The target is a type III secretion system needle protein of the YscE family, from Tibeticola.

Target sequence: MHPTIDLPAQATQPGPTSVTTASDIPKLIAALEGCLHPRAQRLRACLEREPQGAELERVRIEVLGLLTLSFGRREALRRLE

Starting antibody Fv, numbered sequentially along each chain: VH: EVQLVESGGGLVQPGGSLRLSCAASGFTFSDITRHWVRQAPGKGLEWVGWIRASSGSTDYADSVKGRFTISADTSKNTAYLQMNSLRAEDTAVYYCARIDIGIDYWGQGTLVTVSS VL: DIQMTQSPSSLSASVGDRVTITCRASQDIYGLLAWYQQKPGKAPKLLIYSADRLESGVPSRFSGSGSGTDFTLTISSLQPEDFATYYCQQAFGDPYTFGQGTKVEIK

Folding the sequences together gives this model.
């Protein structure tokens, strides 16, 4: 049984590649730089615990939402590309 | 206890101006965005605009851009909506909200009636 | 702007029924979708954020699902206090937009 999955790029997401993997975690943490929203610390801490699979994707969604709220859509996407 | 309280609503003639206030109590979150959302009688919710307290940056719906201005006084934990050149279609209950994708705090709303 | 289309506009249901409301975005919103409940004369109340995350204090009979452009709010067993109007909202921004609402009425 080979549980490793290498999915193709998600054509509907601008910026980052299709599958959120552990290699994306440093970028997600860096994207939160300068974000003063109280939730940013919780998200950084969560990312530092190296979530996997579906949980990592949910954290990525929350990071994008927080960046959009804090900096606007355009800057949020730039930080994650 | 966390509260958002809108005030300043009332009756105004078309072309007039009105300033709404949104006072927060029970917390201090200088880095949390404040939103204005309105609801015309019997209609759905319409986002009006927001202010990012940390930078003072604002954005507005096209329907109000150029006529409405959002500001904040962080020392008073209060956000403001300055409404100019009011039109009949601006008649609505105006809500102040501290919304992100998690915690949801809405005021009870203040009614603005623009009668022709 | 990102348009949010809810379906149906209204429905009638009985206590105990399973209720499903759908919301379609005019473009990908990357899972940034919220659901609100509003009762007459009251401010909206957040139920679901990030498409499928239940807000604290919201009963577990409420659930959300979906991705891309298509999202669903489900009430597994409708209760008397659930008769209200429900709105979806995209939280991707610029501008933030709501669906037109779905009124859930007693049959």
């Amino acid at each position: 049984m080979h549980p490793t999955i290498d999915l193709p790029a998600q054509a509907t997401q601008p910026g980052p590649t299709s599958v959120t993997t552990a290699s994306d975690i440093p970028k997600l943490i860096a994207a939160l730089e300068g974000c003063l929203h109280p939730r940013a610390q919780r998200l950084r801490a969560c990312l530092e615990r190296e979530p996997q699979g579906a949980e990592l994707e949910r954290v990525r969604i929350e990071v994008l939402g927080l960046l959009t709220l804090s900096f606007g859509r355009r800057e949020a996407l730039r930080r994650l590309e | 206890e966390v509260q958002l309280v809108e005030s300043g609503g009332g009756l105004v003639q078309p072309g007039g101006s009105l300033r709404l206030s949104c006072a927060a109590s029970g917390f201090t979150f200088s880095d949390i965005t404040r939103h204005w959302v309105r609801q015309a009688p019997g209609k759905g919710l319409e986002w009006v605009g927001w202010i990012r307290a940390s930078s003072g940056s604002t954005d507005y719906a096209d329907s109000v851009k150029g006529r409405f201005t959002i500001s904040a006084d962080t020392s008073k934990n209060t956000a403001y909506l300055q409404m100019n050149s009011l039109r009949a279609e601006d008649t609505a209950v105006y809500y102040c909200a501290r919304i992100d994708i998690g915690i949801d705090y809405w005021g009870q709303g203040t009614l603005v009636t623009v009668s022709s | 702007d990102i348009q949010m289309t809810q379906s149906p506009s209204s429905l009638s249901a009985s206590v105990g029924d399973r209720v499903t409301i759908t919301c379609r975005a005019s473009q990908d919103i990357y899972g940034l979708l919220a659901w609100y409940q509003q009762k007459p004369g009251k401010a909206p109340k957040l139920l679901i954020y990030s498409a499928d995350r239940l807000e604290s204090g919201v009963p577990s009979r409420f659930s959300g699902s979906g991705s891309g452009t298509d999202f669903t709010l489900t009430i597994s067993s409708l209760q008397p206090e659930d008769f209200a109007t429900y709105y979806c909202q995209q939280a991707f921004g610029d501008p933030y937009t709501f669906g037109q609402g779905t009124k859930v009425e007693i049959k």

All structures and binding effects here are computed predictions, not measurements.

## Trial 1: Light-chain 30, 31 and 96

How does predicted affinity change with light-chain Y30R, G31D and Y96E?

Prediction: It falls sharply.

In the starting design, our first template, light-chain Y30 rests against target Q13, P14 and L64. Light-chain G31 grazes target I61, and light-chain Y96 grazes target T68 and L69. The variant has no reliable bound structure, but the new charges plausibly suit this largely nonpolar surface poorly.

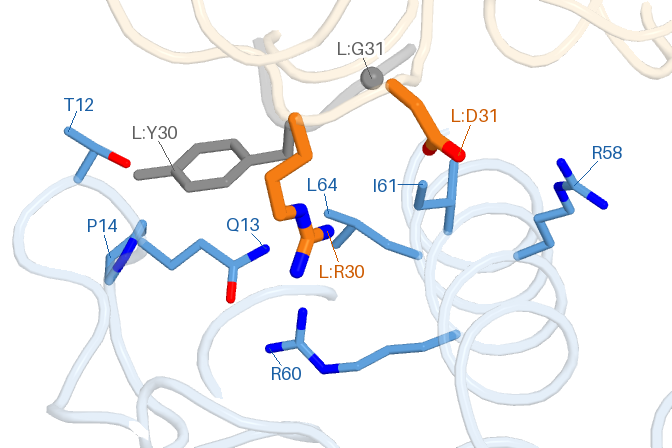
Light-chain Y30R and G31D on the template's pose near target Q13, P14, I61 and L64, with old side chains gray, new ones orange and target residues blue. Dashes in these pictures mark polar contacts in a single prediction; the description keeps to bonds found in a majority of the models.

## Trial 2: Heavy-chain 52 and 99, light-chain 30

What happens to binding with heavy-chain R52E and I99L plus light-chain Y30F?

Prediction: Binding probably deteriorates a great deal.

Heavy-chain R52 hydrogen-bonds to the backbone of target S70 and lies against target S70 and F71. Glutamate cannot donate that bond. The milder replacements reshape a faint contact with target L69 and remove the light-chain Y30 hydroxyl. Charge reversal is a natural suspect, though the variant's placement is uncertain.

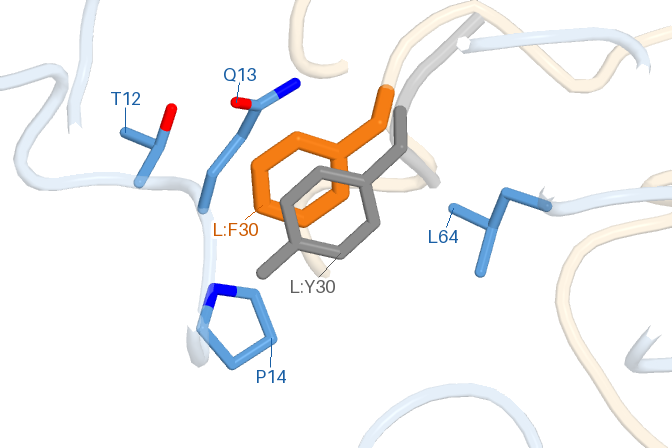
Light-chain Y30F on the template's pose, beside target Q13, P14 and L64.

## Trial 3: Light-chain 92

If light-chain F92W were made, would binding suffer?

Prediction: Yes, binding is expected to suffer.

Light-chain F92 nestles among target L64, R73 and L77. Tryptophan keeps the aromatic character but needs more room. No dependable complex emerges, so the contacts cannot explain the loss.

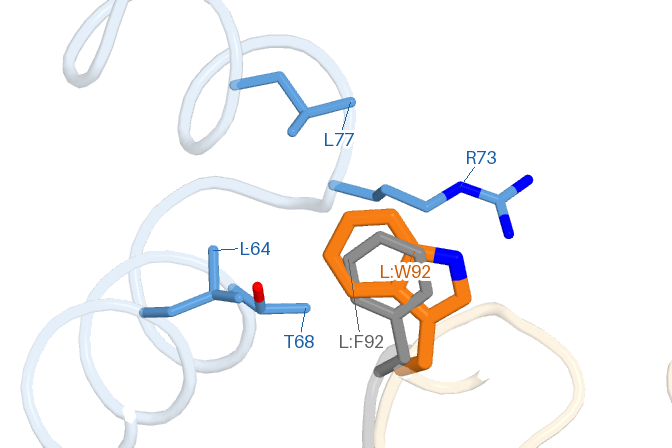
Light-chain F92W with target L64, T68, R73 and L77.

## Trial 4: Light-chain 92, 94 and 96

In which direction do light-chain F92S, D94K and Y96L shift affinity?

Prediction: Downward; computed affinity drops steeply.

Serine removes the ring that meets target L64, R73 and L77. Light-chain D94 hydrogen-bonds to the backbone of target R73, and lysine would put a positive charge beside that arginine. Leucine removes another ring near target T68 and L69. Any of these could matter, and the variant cannot be placed reliably.

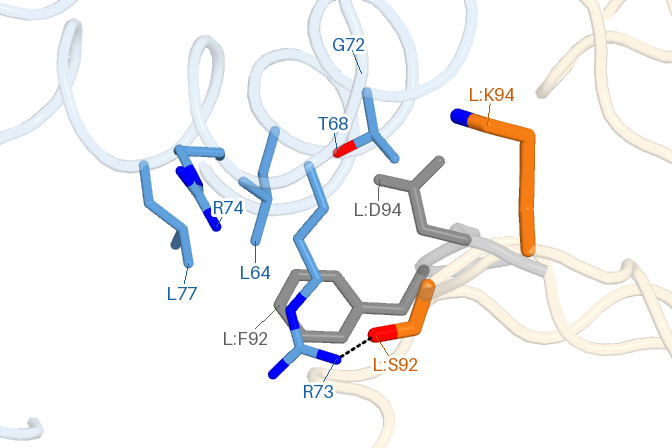
Light-chain F92S and D94K with target L64, R73, R74 and L77.

## Trial 5: Light-chain 30, 32 and 52

Briefly: light-chain Y30F, L32I and D52S, and binding?

Prediction: They impair it severely.

Light-chain L32 sits on a target helix at I61, L64 and G65, while light-chain D52 forms a salt bridge with target R58. Serine gives up the charge, and isoleucine, branching closer to the backbone, may fit the helix less well. Without a trustworthy structure, both explanations remain tentative.

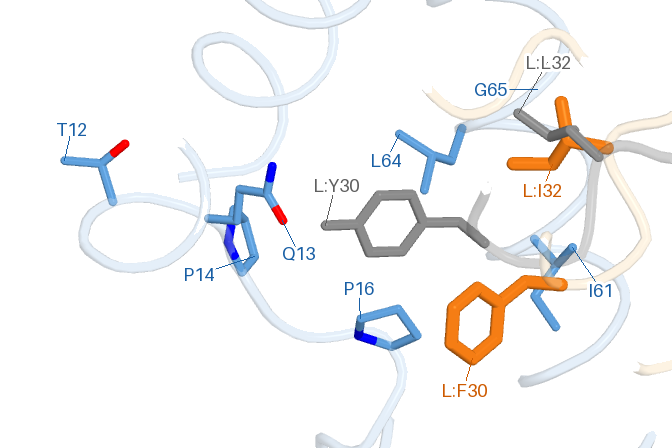
Light-chain Y30F and L32I with target P14, I61, L64 and G65.

## Trial 6: Light-chain 30

Is light-chain Y30H likely to make the binder stickier?

Prediction: Yes, it is expected to be stickier.

The smaller histidine keeps tyrosine's contact with target L64 but lets go of target Q13 and P14. Those contacts appear dispensable, although losing them does not explain the gain. Y30H joins the template.

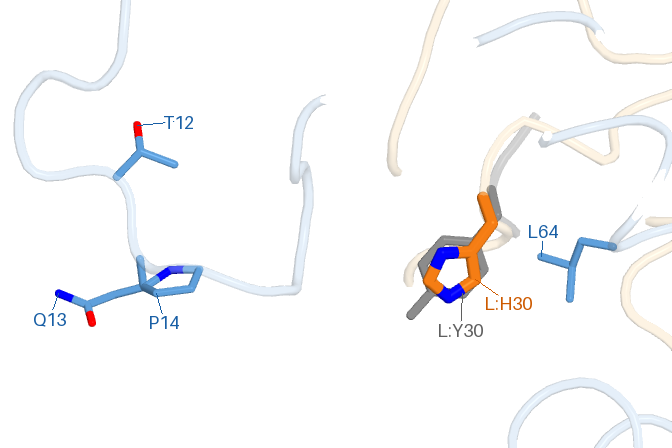
Light-chain Y30H with target Q13, P14 and L64.

## Trial 7: Heavy-chain 52

How does predicted affinity respond to heavy-chain R52Y?

Prediction: It falls a long way.

The arginine touches target S70 and donates a hydrogen bond to its backbone. With tyrosine, no convincing binding arrangement appears. A rigid ring probably cannot reproduce arginine's flexible reach, and this single replacement suggests that heavy-chain R52E contributes to the loss in trial 2.

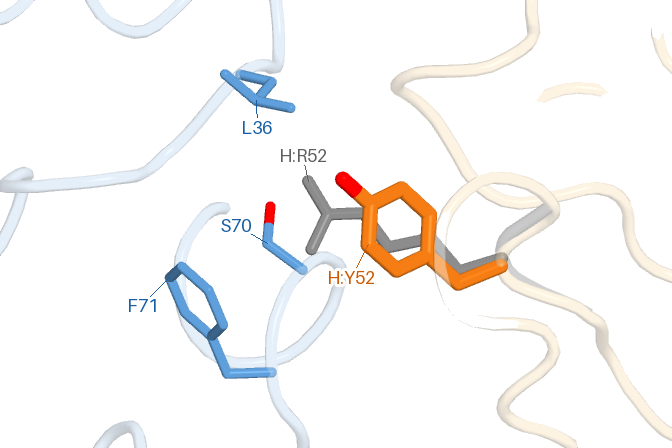
Heavy-chain R52Y on the template's pose, beside target L36, S70 and F71.

## Trial 8: Heavy-chain 50 and 100, light-chain 91

What happens when the binder carries heavy-chain W50Y and D100Y with light-chain A91Q?

Prediction: Binding probably deteriorates.

Heavy-chain D100 hydrogen-bonds to target H37 and forms a salt bridge with target R39. Tyrosine leans on target H37 and L69 but supplies neither polar interaction, a plausible cost. Heavy-chain 50 still makes no consistent contact, and light-chain 91 still only brushes target T68. Elsewhere, light-chain G93 loses its backbone hydrogen bond to target R73.

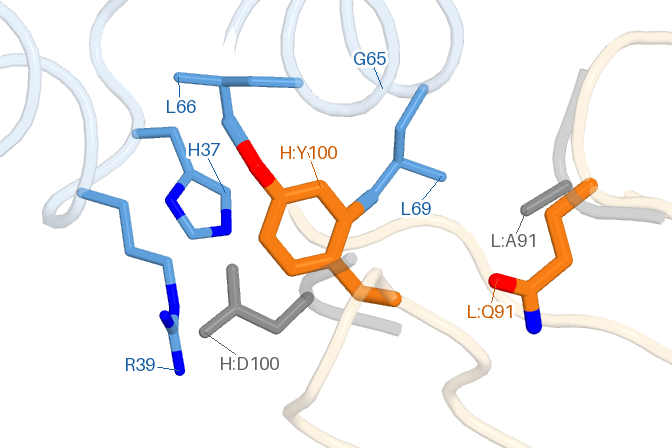
Heavy-chain D100Y and light-chain A91Q with target H37, R39 and L69.

## Trial 9: Heavy-chain 100, light-chain 28 and 31

Would binding suffer with heavy-chain D100E plus light-chain D28N and G31D?

Prediction: Yes, modelled binding suffers badly.

Glutamate keeps the charge facing target H37 and R39, but its extra length may misalign it. Light-chain D28 has no regular target partner, while G31D again puts an acid near hydrophobic target I61. The bound arrangement is unresolved, and so is the cause.

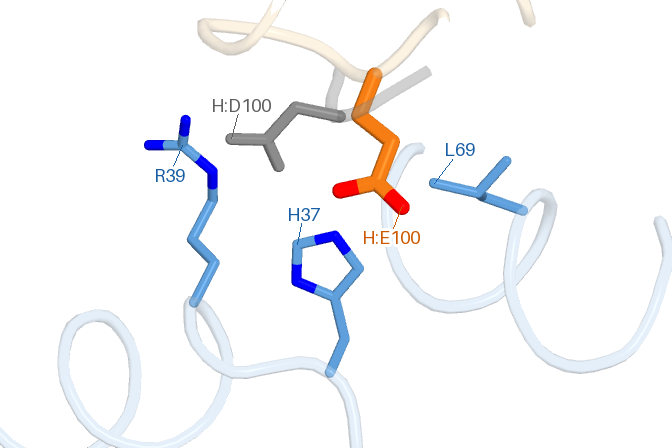
Heavy-chain D100E on the template's pose, beside target H37, R39 and L69.

## Trial 10: Light-chain 92

Which way does light-chain F92V move affinity?

Prediction: Downward, likely by a wide margin.

Valine is hydrophobic, but probably too short to span target L64, R73 and L77 as phenylalanine does. The variant yields no credible complex, hinting that greasiness alone is insufficient here.

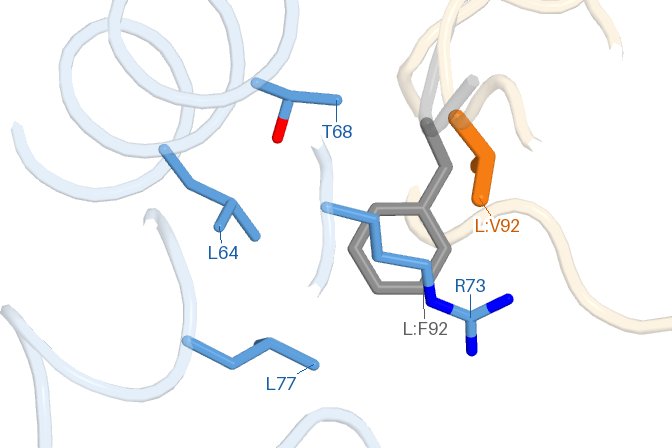
Light-chain F92V with target L64, T68, R73 and L77.

## Trial 11: Heavy-chain 101

In short, what does heavy-chain I101L do for binding?

Prediction: It improves it.

Isoleucine lies against target R39 and E62. Leucine keeps those contacts and also reaches target G65 and L66. Moving the branch one carbon outward seems to fit the same volume more closely to the helix, where glycine leaves room. I101L is carried forward.

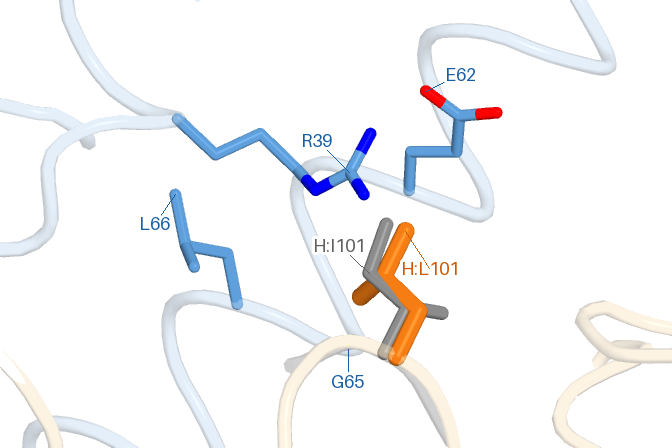
Heavy-chain I101L with target R39, E62, G65 and L66.

## Trial 12: Light-chain 93

Is the binder likely to be stickier with light-chain G93E?

Prediction: No, it is expected to be far less sticky.

Glycine's backbone hydrogen bond to target R73 gives way to packing and a salt bridge with the same residue. However, light-chain F92 loses target L64 and L77, and light-chain D94 loses its bond to the target R73 backbone. The new charge pair apparently cannot repay that disruption.

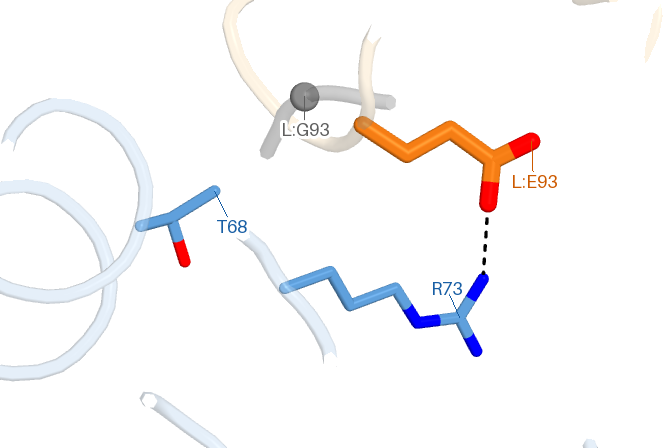
Light-chain G93E with target T68 and R73.

## Trial 13: Heavy-chain 32

What change in predicted affinity follows heavy-chain I32Y?

Prediction: It rises.

Isoleucine only skims target H37 and P38, whereas tyrosine settles against both, probably because its broad face suits their rings. Heavy-chain D100 also gains packing with target H37, though light-chain F92 loses target L64. I32Y enters the template.

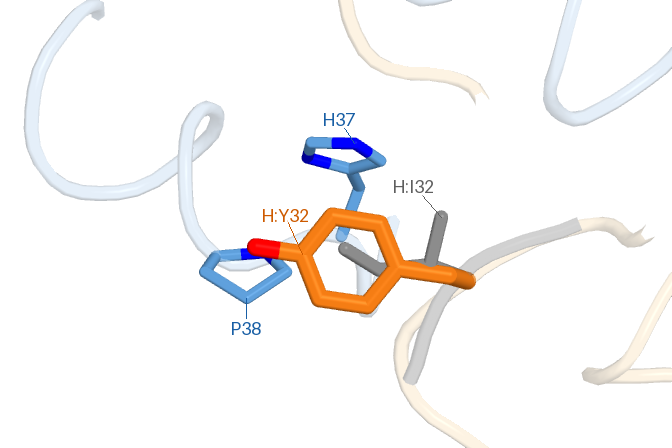
Heavy-chain I32Y with target H37 and P38.

## Trial 14: Light-chain 92

What happens to binding when the current template carries light-chain F92W?

Prediction: Binding probably stays about level.

Tryptophan regains target L64 while keeping target R73 and L77. Against that, light-chain 92, G93 and D94 lose hydrogen bonds to target R73, as does heavy-chain T33 to target L69. Packing gains and polar losses may cancel, and the template is unchanged. The contrast with trial 3 suggests that a replacement's effect depends on the surrounding sequence.

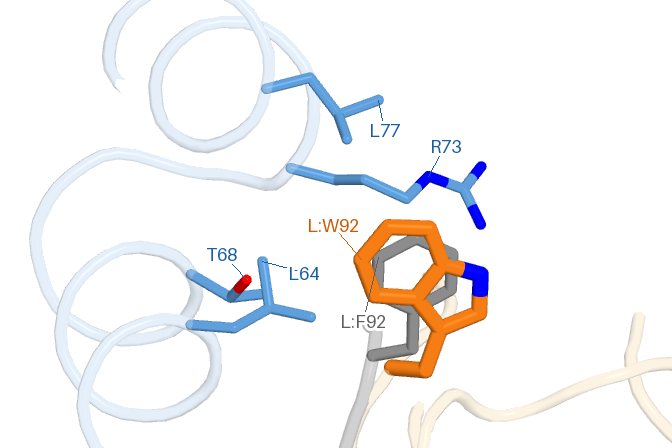
Light-chain F92W with target L64, T68, R73 and L77.

## Trial 15: Light-chain 49

If light-chain Y49R were made, would binding suffer?

Prediction: Yes, it is expected to weaken.

This framework tyrosine sits at the fringe of target R39 and E62. Arginine brings a like charge close to target R39, probably repelling it. Heavy-chain L101 loses target L66, and light-chain H30 and L32 lose target L64. New hydrogen bonds from heavy-chain S54 and a salt bridge between heavy-chain D100 and target R42 apparently fail to compensate.

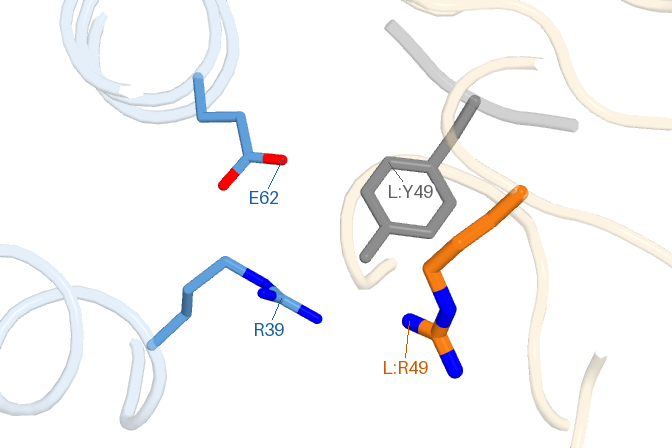
Light-chain Y49R with target R39 and E62.

## Trial 16: Heavy-chain 32, light-chain 32 and 94

In which direction does affinity shift with heavy-chain Y32S plus light-chain L32I and D94E?

Prediction: Downward; computed affinity drops heavily.

Serine removes the ring against target H37 and P38, likely forfeiting the gain from trial 13. Isoleucine changes the shape facing target I61, L64 and G65, and glutamate lengthens the side chain bonded to the target R73 backbone. No reliable structure emerges, and the effects cannot be separated.

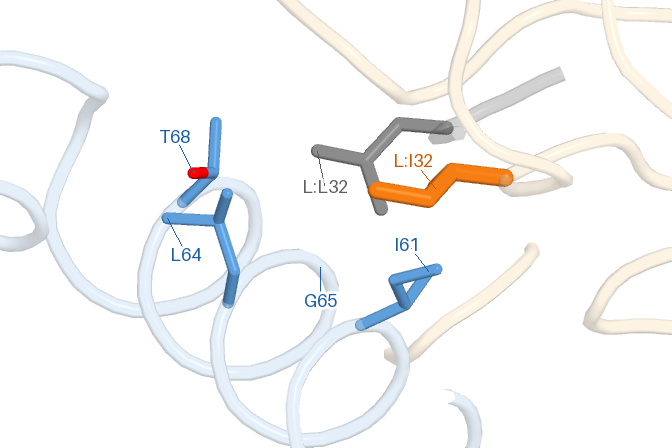
Light-chain L32I with target I61, L64, G65 and T68.

## Trial 17: Light-chain 30, 92 and 93

Briefly: light-chain H30Y, F92W and G93D, and binding?

Prediction: They improve it.

Light-chain W92 covers target L64, T68, R73 and L77, and light-chain D93 forms a salt bridge with target R73. The restored light-chain Y30 only grazes target P16, I61 and L64. Light-chain A91 gains a backbone hydrogen bond to target T68 and contact with target L69, while the hydrogen bonds lost in trial 14 disappear again.

Unlike in trial 12, the salt bridge coexists with aromatic packing on the target leucines. The shorter acid, the larger ring or both may allow this, but no single replacement can claim the gain. All three are kept.

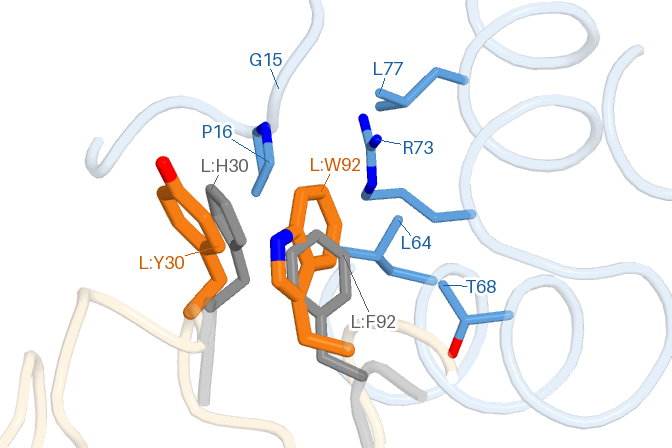
Light-chain F92W and H30Y with target P16, L64, T68, R73 and L77.

## Trial 18: Heavy-chain 100

Is heavy-chain D100R likely to make the binder stickier?

Prediction: No, it is expected to be much less sticky.

Aspartate rests against target H37 and pairs with target R39. Arginine would replace that attraction with a bulky like charge. Repulsion is a reasonable inference, although the variant's position on the target is uncertain.

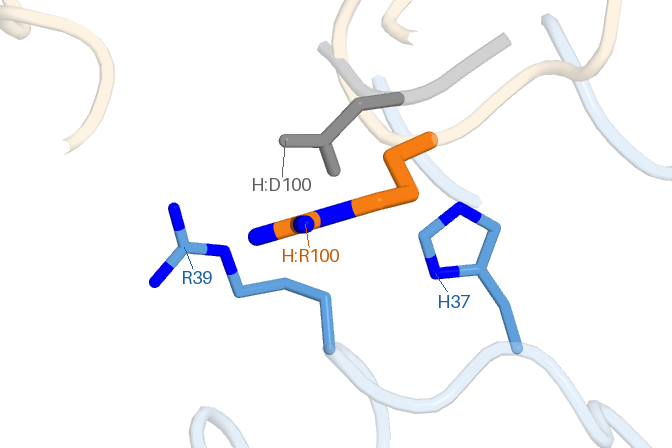
Heavy-chain D100R with target H37 and R39.

## What the target wants

The best design comes from trial 17 and is predicted to bind far better than the start. It carries heavy-chain I32Y and I101L with light-chain F92W and G93D.

Final sequence: VH: EVQLVESGGGLVQPGGSLRLSCAASGFTFSDYTRHWVRQAPGKGLEWVGWIRASSGSTDYADSVKGRFTISADTSKNTAYLQMNSLRAEDTAVYYCARIDLGIDYWGQGTLVTVSS VL: DIQMTQSPSSLSASVGDRVTITCRASQDIYGLLAWYQQKPGKAPKLLIYSADRLESGVPSRFSGSGSGTDFTLTISSLQPEDFATYYCQQAWDDPYTFGQGTKVEIK

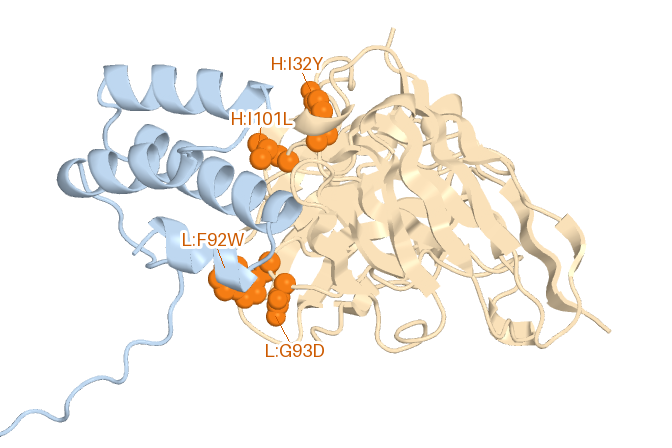
The whole final complex, with the target pale blue, the binder pale orange and side chains that differ from the start as orange spheres.

Around target H37, P38 and R39, the predictions favor an aromatic ring at heavy-chain 32 and aspartate at heavy-chain 100. They favor leucine at heavy-chain 101, reaching target E62 and L66, and arginine at heavy-chain 52, bonding to the target backbone around S70 and F71.

Across target L64, R73 and L77, they favor a large aromatic at light-chain 92, with the best result coming from tryptophan beside aspartate at light-chain 93. Light-chain L32 stays against target I61, L64 and G65, though it is never tested alone.

The predictions discourage positive charge near target R39, small side chains at light-chain 92, and salt bridges gained at the expense of neighboring packing. Less certainly, they also disfavor an acid at light-chain 31, beside hydrophobic target I61.